Fitting a nanobody to a bacterial DUF3574 protein

A histidine at the end of a helix sits among prolines in this site on a bacterial DUF3574 domain-containing protein. A loop and a second helix complete the surface facing the binder, a nanobody.

Target sequence: MRRLAPLFILWAIACSSVLYVREQCDTLYFGTARPDGTSVTDAEWRQFVREVIEPHVPGFTQWAAQGEWKGKSEATHIVQIVHSAREQPPIAQMIAEYKQRFAQESVLHVRSIVWLQVR

Starting binder: QVQLVETGGGLVQPGGSLRLSCTASGFTISSYSPTWYRQAPGKQRELVAVINASGSYTNYTDSVRGRFTISRDNTKNMVYLQMNSLKPEDTAVYYCNVLGNNSWGQGTQVTVSS

The predicted pose of the binder on its target:
Amino acid sequence: MRRLAPLFILWAIACSSVLYVREQCDTLYFGTARPDGTSVTDAEWRQFVREVIEPHVPGFTQWAAQGEWKGKSEATHIVQIVHSAREQPPIAQMIAEYKQRFAQESVLHVRSIVWLQVR
Amino acid sequence: QVQLVETGGGLVQPGGSLRLSCTASGFTISSYSPTWYRQAPGKQRELVAVINASGSYTNYTDSVRGRFTISRDNTKNMVYLQMNSLKPEDTAVYYCNVLGNNSWGQGTQVTVSS
Repeated sequence: MRRLAPLFILWAIACSSVLYVREQCDTLYFGTARPDGTSVTDAEWRQFVREVIEPHVPGFTQWAAQGEWKGKSEATHIVQIVHSAREQPPIAQMIAEYKQRFAQESVLHVRSIVWLQVR
Repeated sequence: QVQLVETGGGLVQPGGSLRLSCTASGFTISSYSPTWYRQAPGKQRELVAVINASGSYTNYTDSVRGRFTISRDNTKNMVYLQMNSLKPEDTAVYYCNVLGNNSWGQGTQVTVSS
């Protein structure tokens, strides 16, 4: 008597699950208008970035924008830093430095949760 | 009062080593990202090394990368700078500070001379 065992072919579905990692995105809005009626110059901004931002984070993105409030326009530098929750950039300290150097009363700071991968 | 006190400077020959210490008093440094700076005579103060609050990220100015190591001991409220393979160009007063703090310590003199 021959036993016929059924062959089960297990299809190993290689699920290349593209996992997104949950991280934090800090967006900083650096207004350039000074109380004395002057503006933060491009040279002053580049120096701030080189001395305060670049050394303290492995990477960031920046761009120039125009801020609008009650009919008044202001050139604004935007800095975006994506990082893990465990590796916090010194955001409060960066803001404090900007406010001291350029006599600013406030800097808008927006934090969002993002899901990212690097392809 | 918030104070940062630098120690460990001295006179050393080229190729020598020094370890600088920075003691924070009047505040807890554990949530800060302290930075070592240096100022040579007639030059502006420049950034040397940074360390983040957890110690997981460090960065250095190019002229010291691979020779200097920043570290921290949050239990002692201290930051260190290990300086190896010292060059005459490293001669400066070294300062420790945190961003947004305008109170500088006296610094510690490092002199590298043959």

All structures and outcomes here are computed, and none has been confirmed by experiment. Numbering is sequential along each chain and follows no antibody scheme.

Initially, the binder's CDR1 loop meets target Pro90 and Gln93, CDR2 covers target Pro55 to Pro58, and CDR3 reaches from target His56 to the helix carrying Glu97 and Gln100. Each round edits the running best, beginning with this design.

Round 1. Binder Gly100 hydrogen-bonds through its backbone to target Glu97. Would you expect changing glycine 100 to leucine to loosen the binder's hold?

Result: Yes, the predicted hold loosens greatly, and the edit is dropped. The binder can no longer be placed reliably. Glycine may allow a backbone shape or close approach that a side chain hinders.

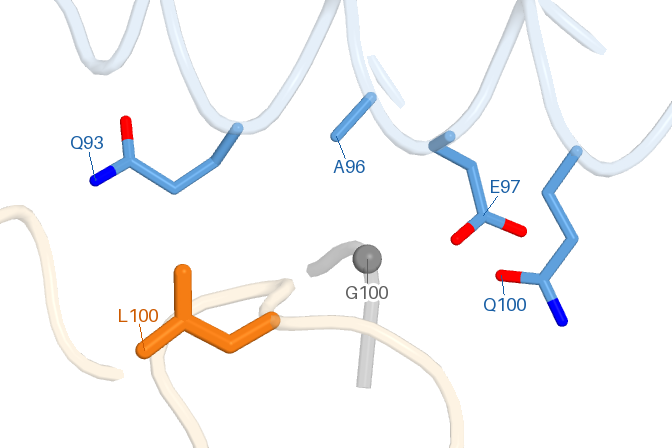
Glycine 100 to leucine, with the old residue in gray, the new in orange, and target Gln93, Ala96, Glu97 and Gln100 in blue. These views use one predicted model apiece and draw its polar contacts as dashes; some don't hold up in repeat predictions, and the text doesn't count them.

Round 2. Binder Ser54 and Ser56 graze target Arg86 and Glu87 respectively, while Gly100 bonds to target Glu97. What would you expect from serine 54 to arginine, serine 56 to leucine and glycine 100 to arginine?

Result: Expect much weaker binding, so none is kept. No dependable arrangement emerges. Losing glycine is a plausible cause after round 1, though the other edits may contribute.

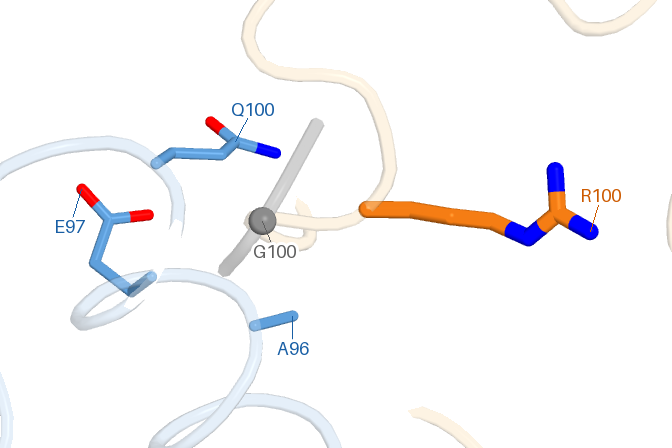
Glycine 100 to arginine, overlaid on the earlier design's pose beside target Ala96, Glu97 and Gln100.

Round 3. Binder Tyr57 hydrogen-bonds to the target backbone at Pro55 and Val57 and rests against His56, Val57 and Pro58. Binder Ser56 skims target Glu87. Does binding rise after serine 56 to valine and tyrosine 57 to valine?

Result: No, predicted binding falls steeply, and both are discarded. The binder's position becomes uncertain. Valine lacks tyrosine's reach and hydroxyl, which probably matters, but the edits cannot be separated.

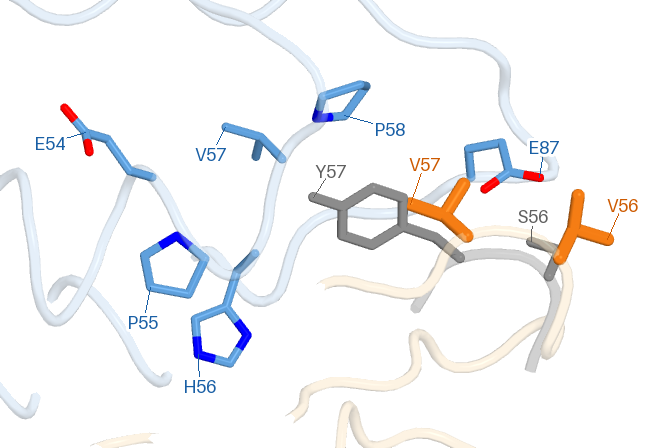
Tyrosine 57 to valine and serine 56 to valine, near target Glu54 to Pro58 and Glu87.

Round 4. Binder Tyr57 lies along target Pro55 to Pro58, and binder Asn102 hydrogen-bonds to target Gln100. What is the effect of tyrosine 57 to histidine with asparagine 102 to arginine?

Result: Negative. The predicted loss is large, and neither edit stays. With no trustworthy structure, one can only suggest that histidine's shorter ring misses the target backbone or that arginine fits poorly.

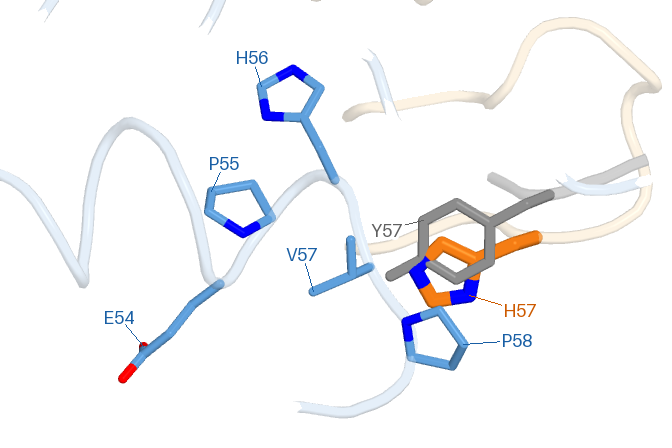
Tyrosine 57 to histidine, beside target Glu54 to Pro58.

Round 5. Binder Ser33 rests on target Pro90 and bonds through its backbone to Gln93, while binder Tyr57 holds the stretch around target His56. Would you expect serine 33 to threonine and tyrosine 57 to lysine to loosen the hold?

Result: Yes, the modelled hold is far looser, and the running best stands. No convincing complex appears. Flexible lysine may substitute poorly for a flat ring, and threonine may crowd the proline.

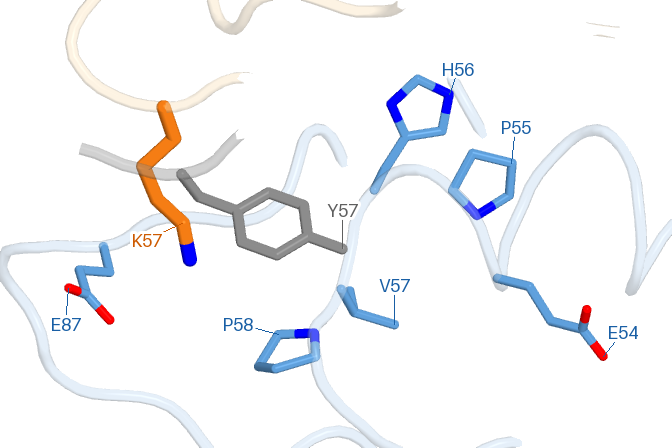
Tyrosine 57 to lysine, with target Glu54 to Pro58 and Glu87.

Round 6. Binder Asn102 hydrogen-bonds to target Gln100. What would you expect from asparagine 102 to serine?

Result: Expect stronger binding, and the edit is carried forward. Ser102 loses the hydrogen bond and scarcely reaches target Gln100. The contacts do not explain the gain, but the bond appears dispensable.

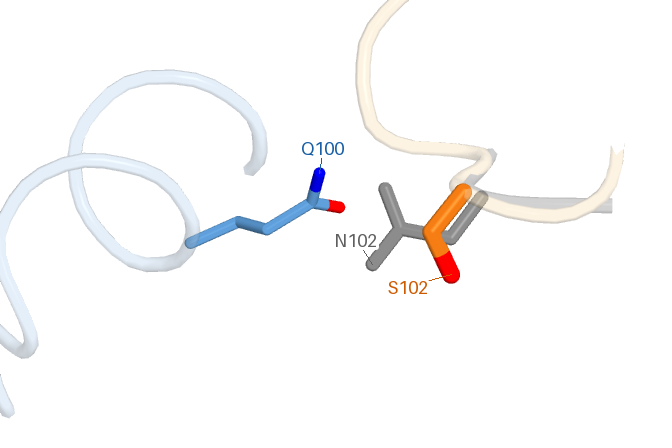
Asparagine 102 to serine, beside target Gln100.

Round 7. Binder Asn52 has only glancing contact with target Glu87. Does binding rise after asparagine 52 to arginine?

Result: No, computed binding falls sharply, so Asn52 stays. Arg52 forms a salt bridge with target Glu87, bonds to the backbone of His56 and Glu87, and presses against Glu87, Gln88 and Pro89. However, binder Tyr57 loses its bond to target Pro55. The long arginine may gain its contacts by disturbing a more valuable neighbor.

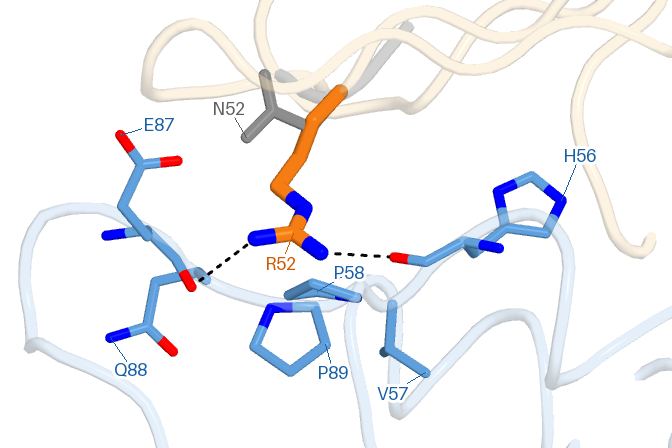
Asparagine 52 to arginine, among target His56 to Pro58 and Glu87 to Pro89.

Round 8. Binder Thr35 hydrogen-bonds to target His56. What is the effect of threonine 35 to asparagine?

Result: Positive. Predicted binding improves, and Asn35 joins the running best. It keeps the bond to target His56, and binder Ser33 regains the backbone bond to target Gln93 seen at the start. The amide may meet the histidine at a distance that lets CDR1 settle better.

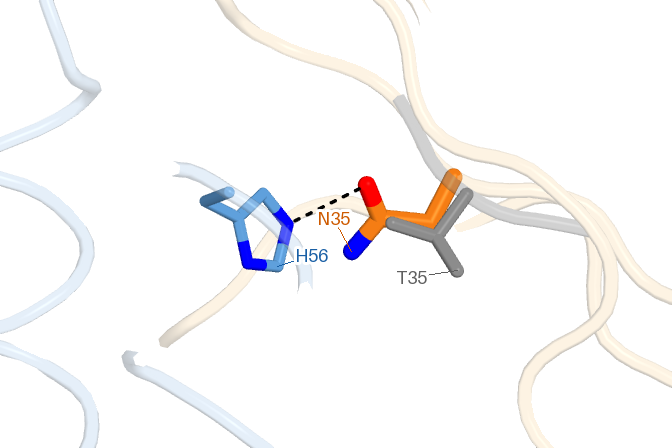
Threonine 35 to asparagine, beside target His56.

Round 9. Binder Tyr32 leans on target Gln93, and binder Ser56 now bonds to the backbone of target Arg86. Would you expect tyrosine 32 to leucine and serine 56 to methionine to loosen the hold?

Result: No, the predicted hold tightens, and both are kept. Leu32 only brushes target Gln93, and Met56 lies against target Arg86. Binder Asn52 gains hydrogen bonds to the target backbone at Arg86 and Gln88. Better seating of CDR2 could explain the gain, though neither edit earns separate credit.

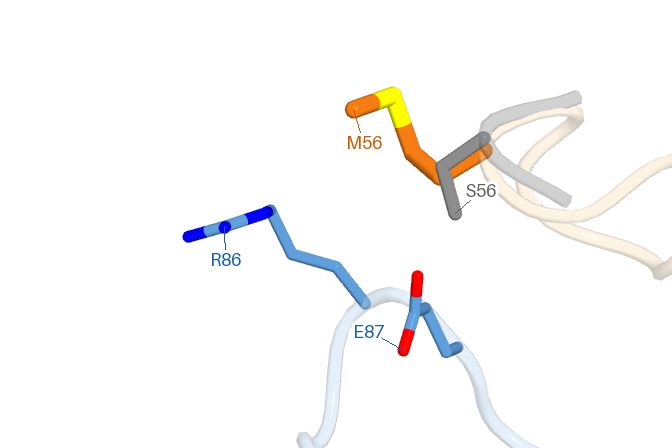
Serine 56 to methionine, near target Arg86 and Glu87.

Round 10. Binder Val50 sits against target Pro55 and His56. What would you expect from valine 50 to leucine?

Result: Expect far weaker binding, so Val50 remains. The variant finds no reliable placement. The space here is probably too snug for a longer, differently branched side chain.

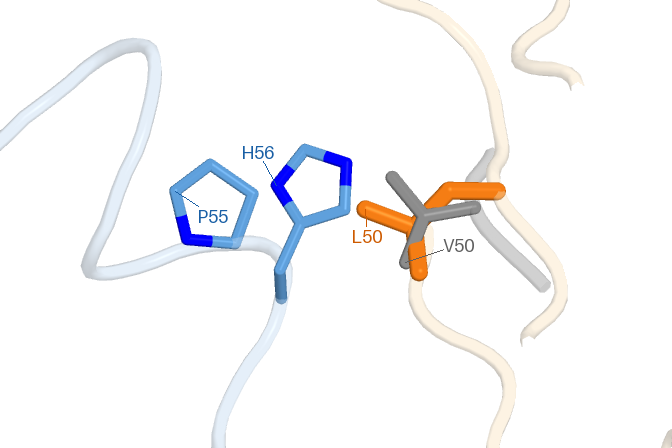
Valine 50 to leucine, beside target Pro55 and His56.

Round 11. Binder Ser33 touches target Pro90 and makes a backbone bond to Gln93. Does binding rise after serine 33 to histidine?

Result: No, predicted binding drops a long way, and the edit is rejected. His33 keeps those contacts and adds packing against target Gln93, while other binder residues gain contacts with target His56 and Glu87. But binder Asn52 loses its bonds to the target backbone at Arg86 and Gln88, as does binder Ser54 at Arg86. The bulky ring may shift that loop relative to CDR2.

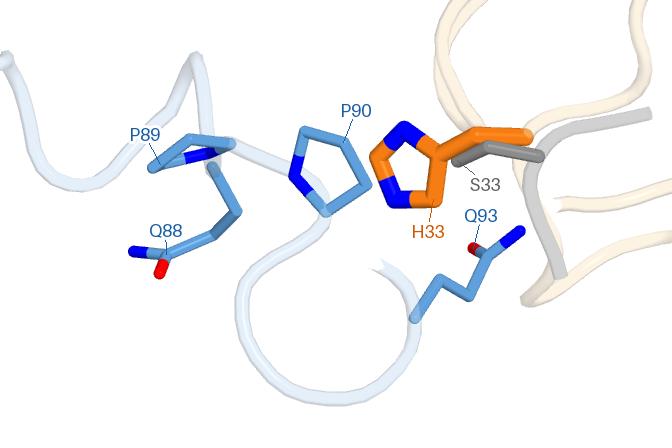
Serine 33 to histidine, near target Gln88, Pro89, Pro90 and Gln93.

Round 12. Binder Leu32 just reaches target Gln93. What is the effect of leucine 32 to threonine?

Result: Negative. Modelled binding weakens, and Leu32 stays. Thr32 has similarly faint contact, but binder Asn52 loses its bond to target Gln88, and binder Tyr57 loses the packing it had acquired against target Glu87. The effect seems indirect, perhaps through the shape of the binder's loops.

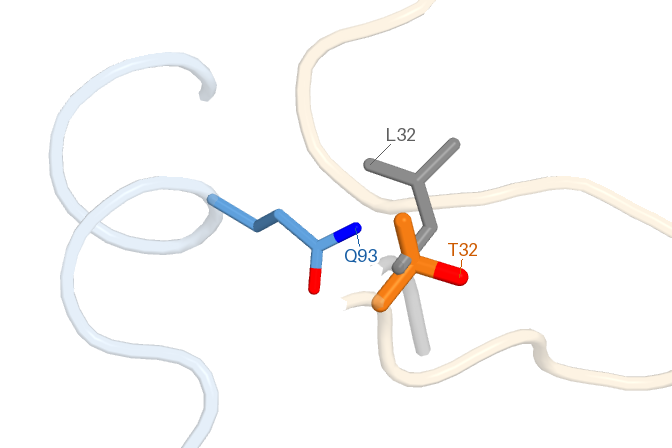
Leucine 32 to threonine, beside target Gln93.

Round 13. Binder Ser31 grazes target Gln93. Binder Ser54 bonds to the backbone of target Arg86, a residue that binder Met56 also touches. Would you expect serine 31 to aspartate, serine 54 to lysine and methionine 56 to alanine to loosen the hold?

Result: No, the computed hold tightens, and all three go forward. Asp31 remains at the fringe of target Gln93, while Lys54 and Ala56 rest against target Arg86 without serine's hydrogen bond. These contacts offer no clear reason for the gain, though methionine's bulk seems unnecessary.

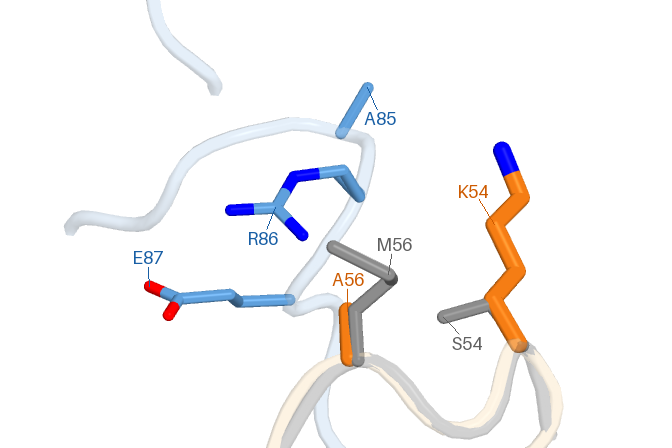
Methionine 56 to alanine and serine 54 to lysine, near target Ala85, Arg86 and Glu87.

Round 14. Binder Leu32 and Ser102 skim target Gln93 and Gln100 respectively, and binder Tyr57 engages target Pro55 to Pro58 and Glu87. What would you expect from leucine 32 to tyrosine, tyrosine 57 to asparagine and serine 102 to leucine?

Result: Expect much weaker binding, leaving the running best unchanged. How the variant would sit is unclear. Earlier designs accommodated Tyr32, so suspicion falls more on the loss of Tyr57, without clearing Leu102.

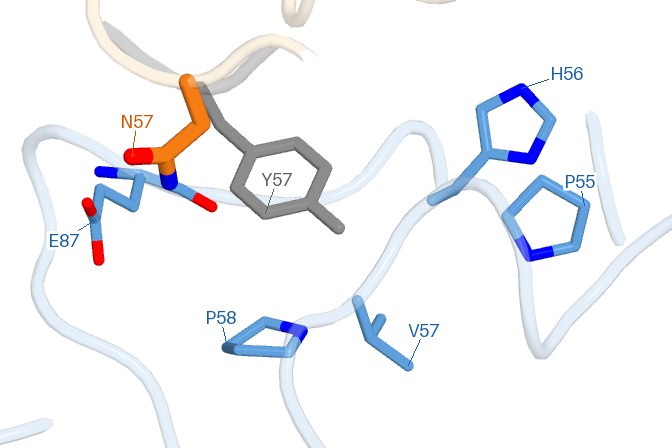
Tyrosine 57 to asparagine, overlaid on the earlier pose with target Pro55 to Pro58 and Glu87.

Round 15. Binder Gly100 still bonds through its backbone to target Glu97. Does binding rise after glycine 100 to histidine?

Result: No, predicted binding falls, and glycine is retained. His100 keeps that bond, and both touches and hydrogen-bonds to target Gln100 and Ala96, bonding the latter's backbone. Binder Leu32 also settles against target Gln93. The added contacts do not account for the loss, which may reflect strain in a turn suited to glycine.

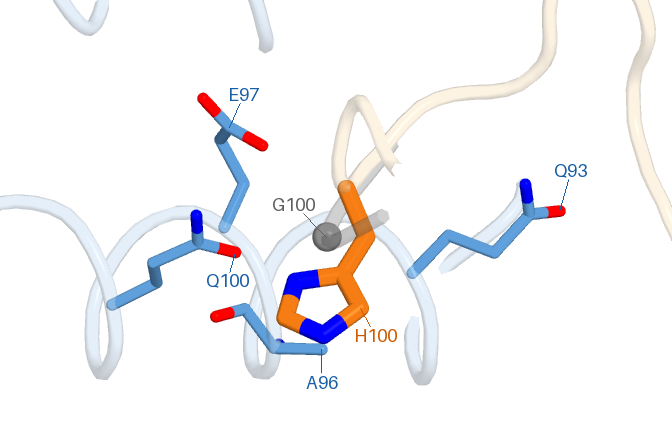
Glycine 100 to histidine, beside target Gln93, Ala96, Glu97 and Gln100.

Round 16. Binder Ala56 touches target Arg86, and binder Tyr57 spans target Pro55 to Pro58 and Glu87. What is the effect of alanine 56 to glutamine with tyrosine 57 to valine?

Result: Negative. Predicted binding is far weaker, and both are dropped. No credible placement is found, as in round 3, which points to the shared loss of tyrosine.

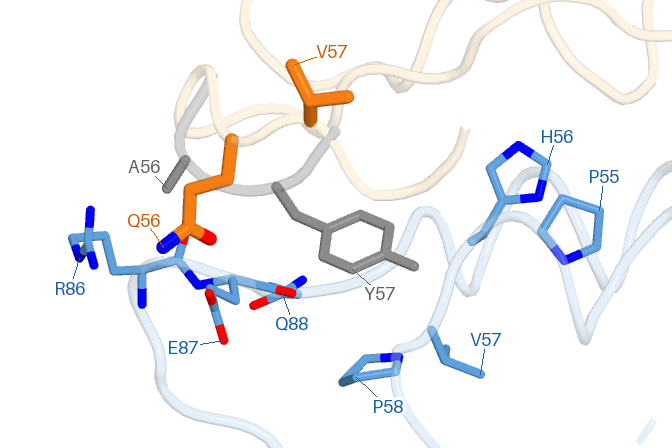
Tyrosine 57 to valine and alanine 56 to glutamine, overlaid on the earlier pose with target Pro55 to Pro58 and Arg86 to Gln88.

Round 17. Binder Asp31 brushes target Gln93, Tyr57 bonds to target Pro55 and Val57, and Gly100 bonds to target Glu97. Would you expect aspartate 31 to glycine, tyrosine 57 to arginine and glycine 100 to serine to loosen the hold?

Result: Yes, the predicted hold loosens severely, and none is adopted. The structure is too uncertain to interpret. Losing Tyr57 and Gly100 probably contributes, but their shares are unknown.

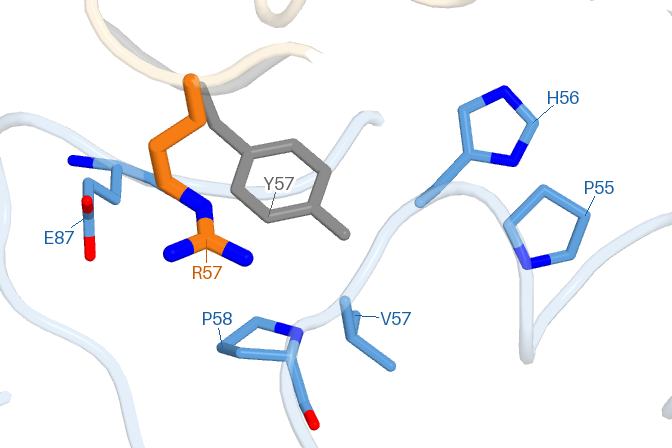
Tyrosine 57 to arginine, overlaid on the earlier pose with target Pro55 to Pro58 and Glu87.

The best design overall comes from round 13: QVQLVETGGGLVQPGGSLRLSCTASGFTISDLSPNWYRQAPGKQRELVAVINAKGAYTNYTDSVRGRFTISRDNTKNMVYLQMNSLKPEDTAVYYCNVLGNSSWGQGTQVTVSS

It differs from the start by Asp31, Leu32, Asn35, Lys54, Ala56 and Ser102. Its predicted binding is far better, and its interface is modelled with confidence.

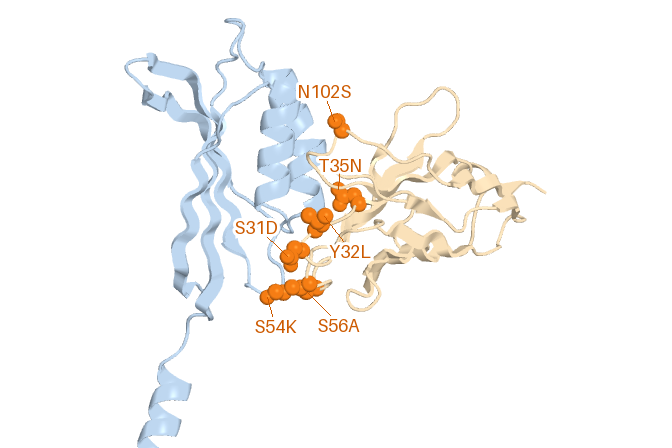
The final complex, with the target in pale blue, the binder in pale orange and side chains that differ from the start as orange spheres.

The predictions favor a close fit around target Pro55 and His56: compact valine at binder position 50, hydrogen-bonding asparagine at 35, and tyrosine at 57, offering a ring for packing and a hydroxyl for bonding. Every variant lacking Tyr57 fares far worse, although each also carries other edits. Binder Leu47 and Asn59 meet target Pro55, and binder Leu99 lies between target Val52, His56, Gln93, Met94 and Glu97. These three are never edited, so their importance is inferred from contacts alone.

Along target Arg86 to Pro90, the predictions favor small serine at binder position 33 and asparagine at 52 to bond with the target backbone. Binder Lys54 and Ala56 are favored as a set with Asp31. Facing the second helix, they prefer glycine at binder position 100, leucine over threonine at 32, and serine over asparagine at 102. They argue against added bulk at 33, 50, 52 and 100, even where the larger side chain brings new contacts.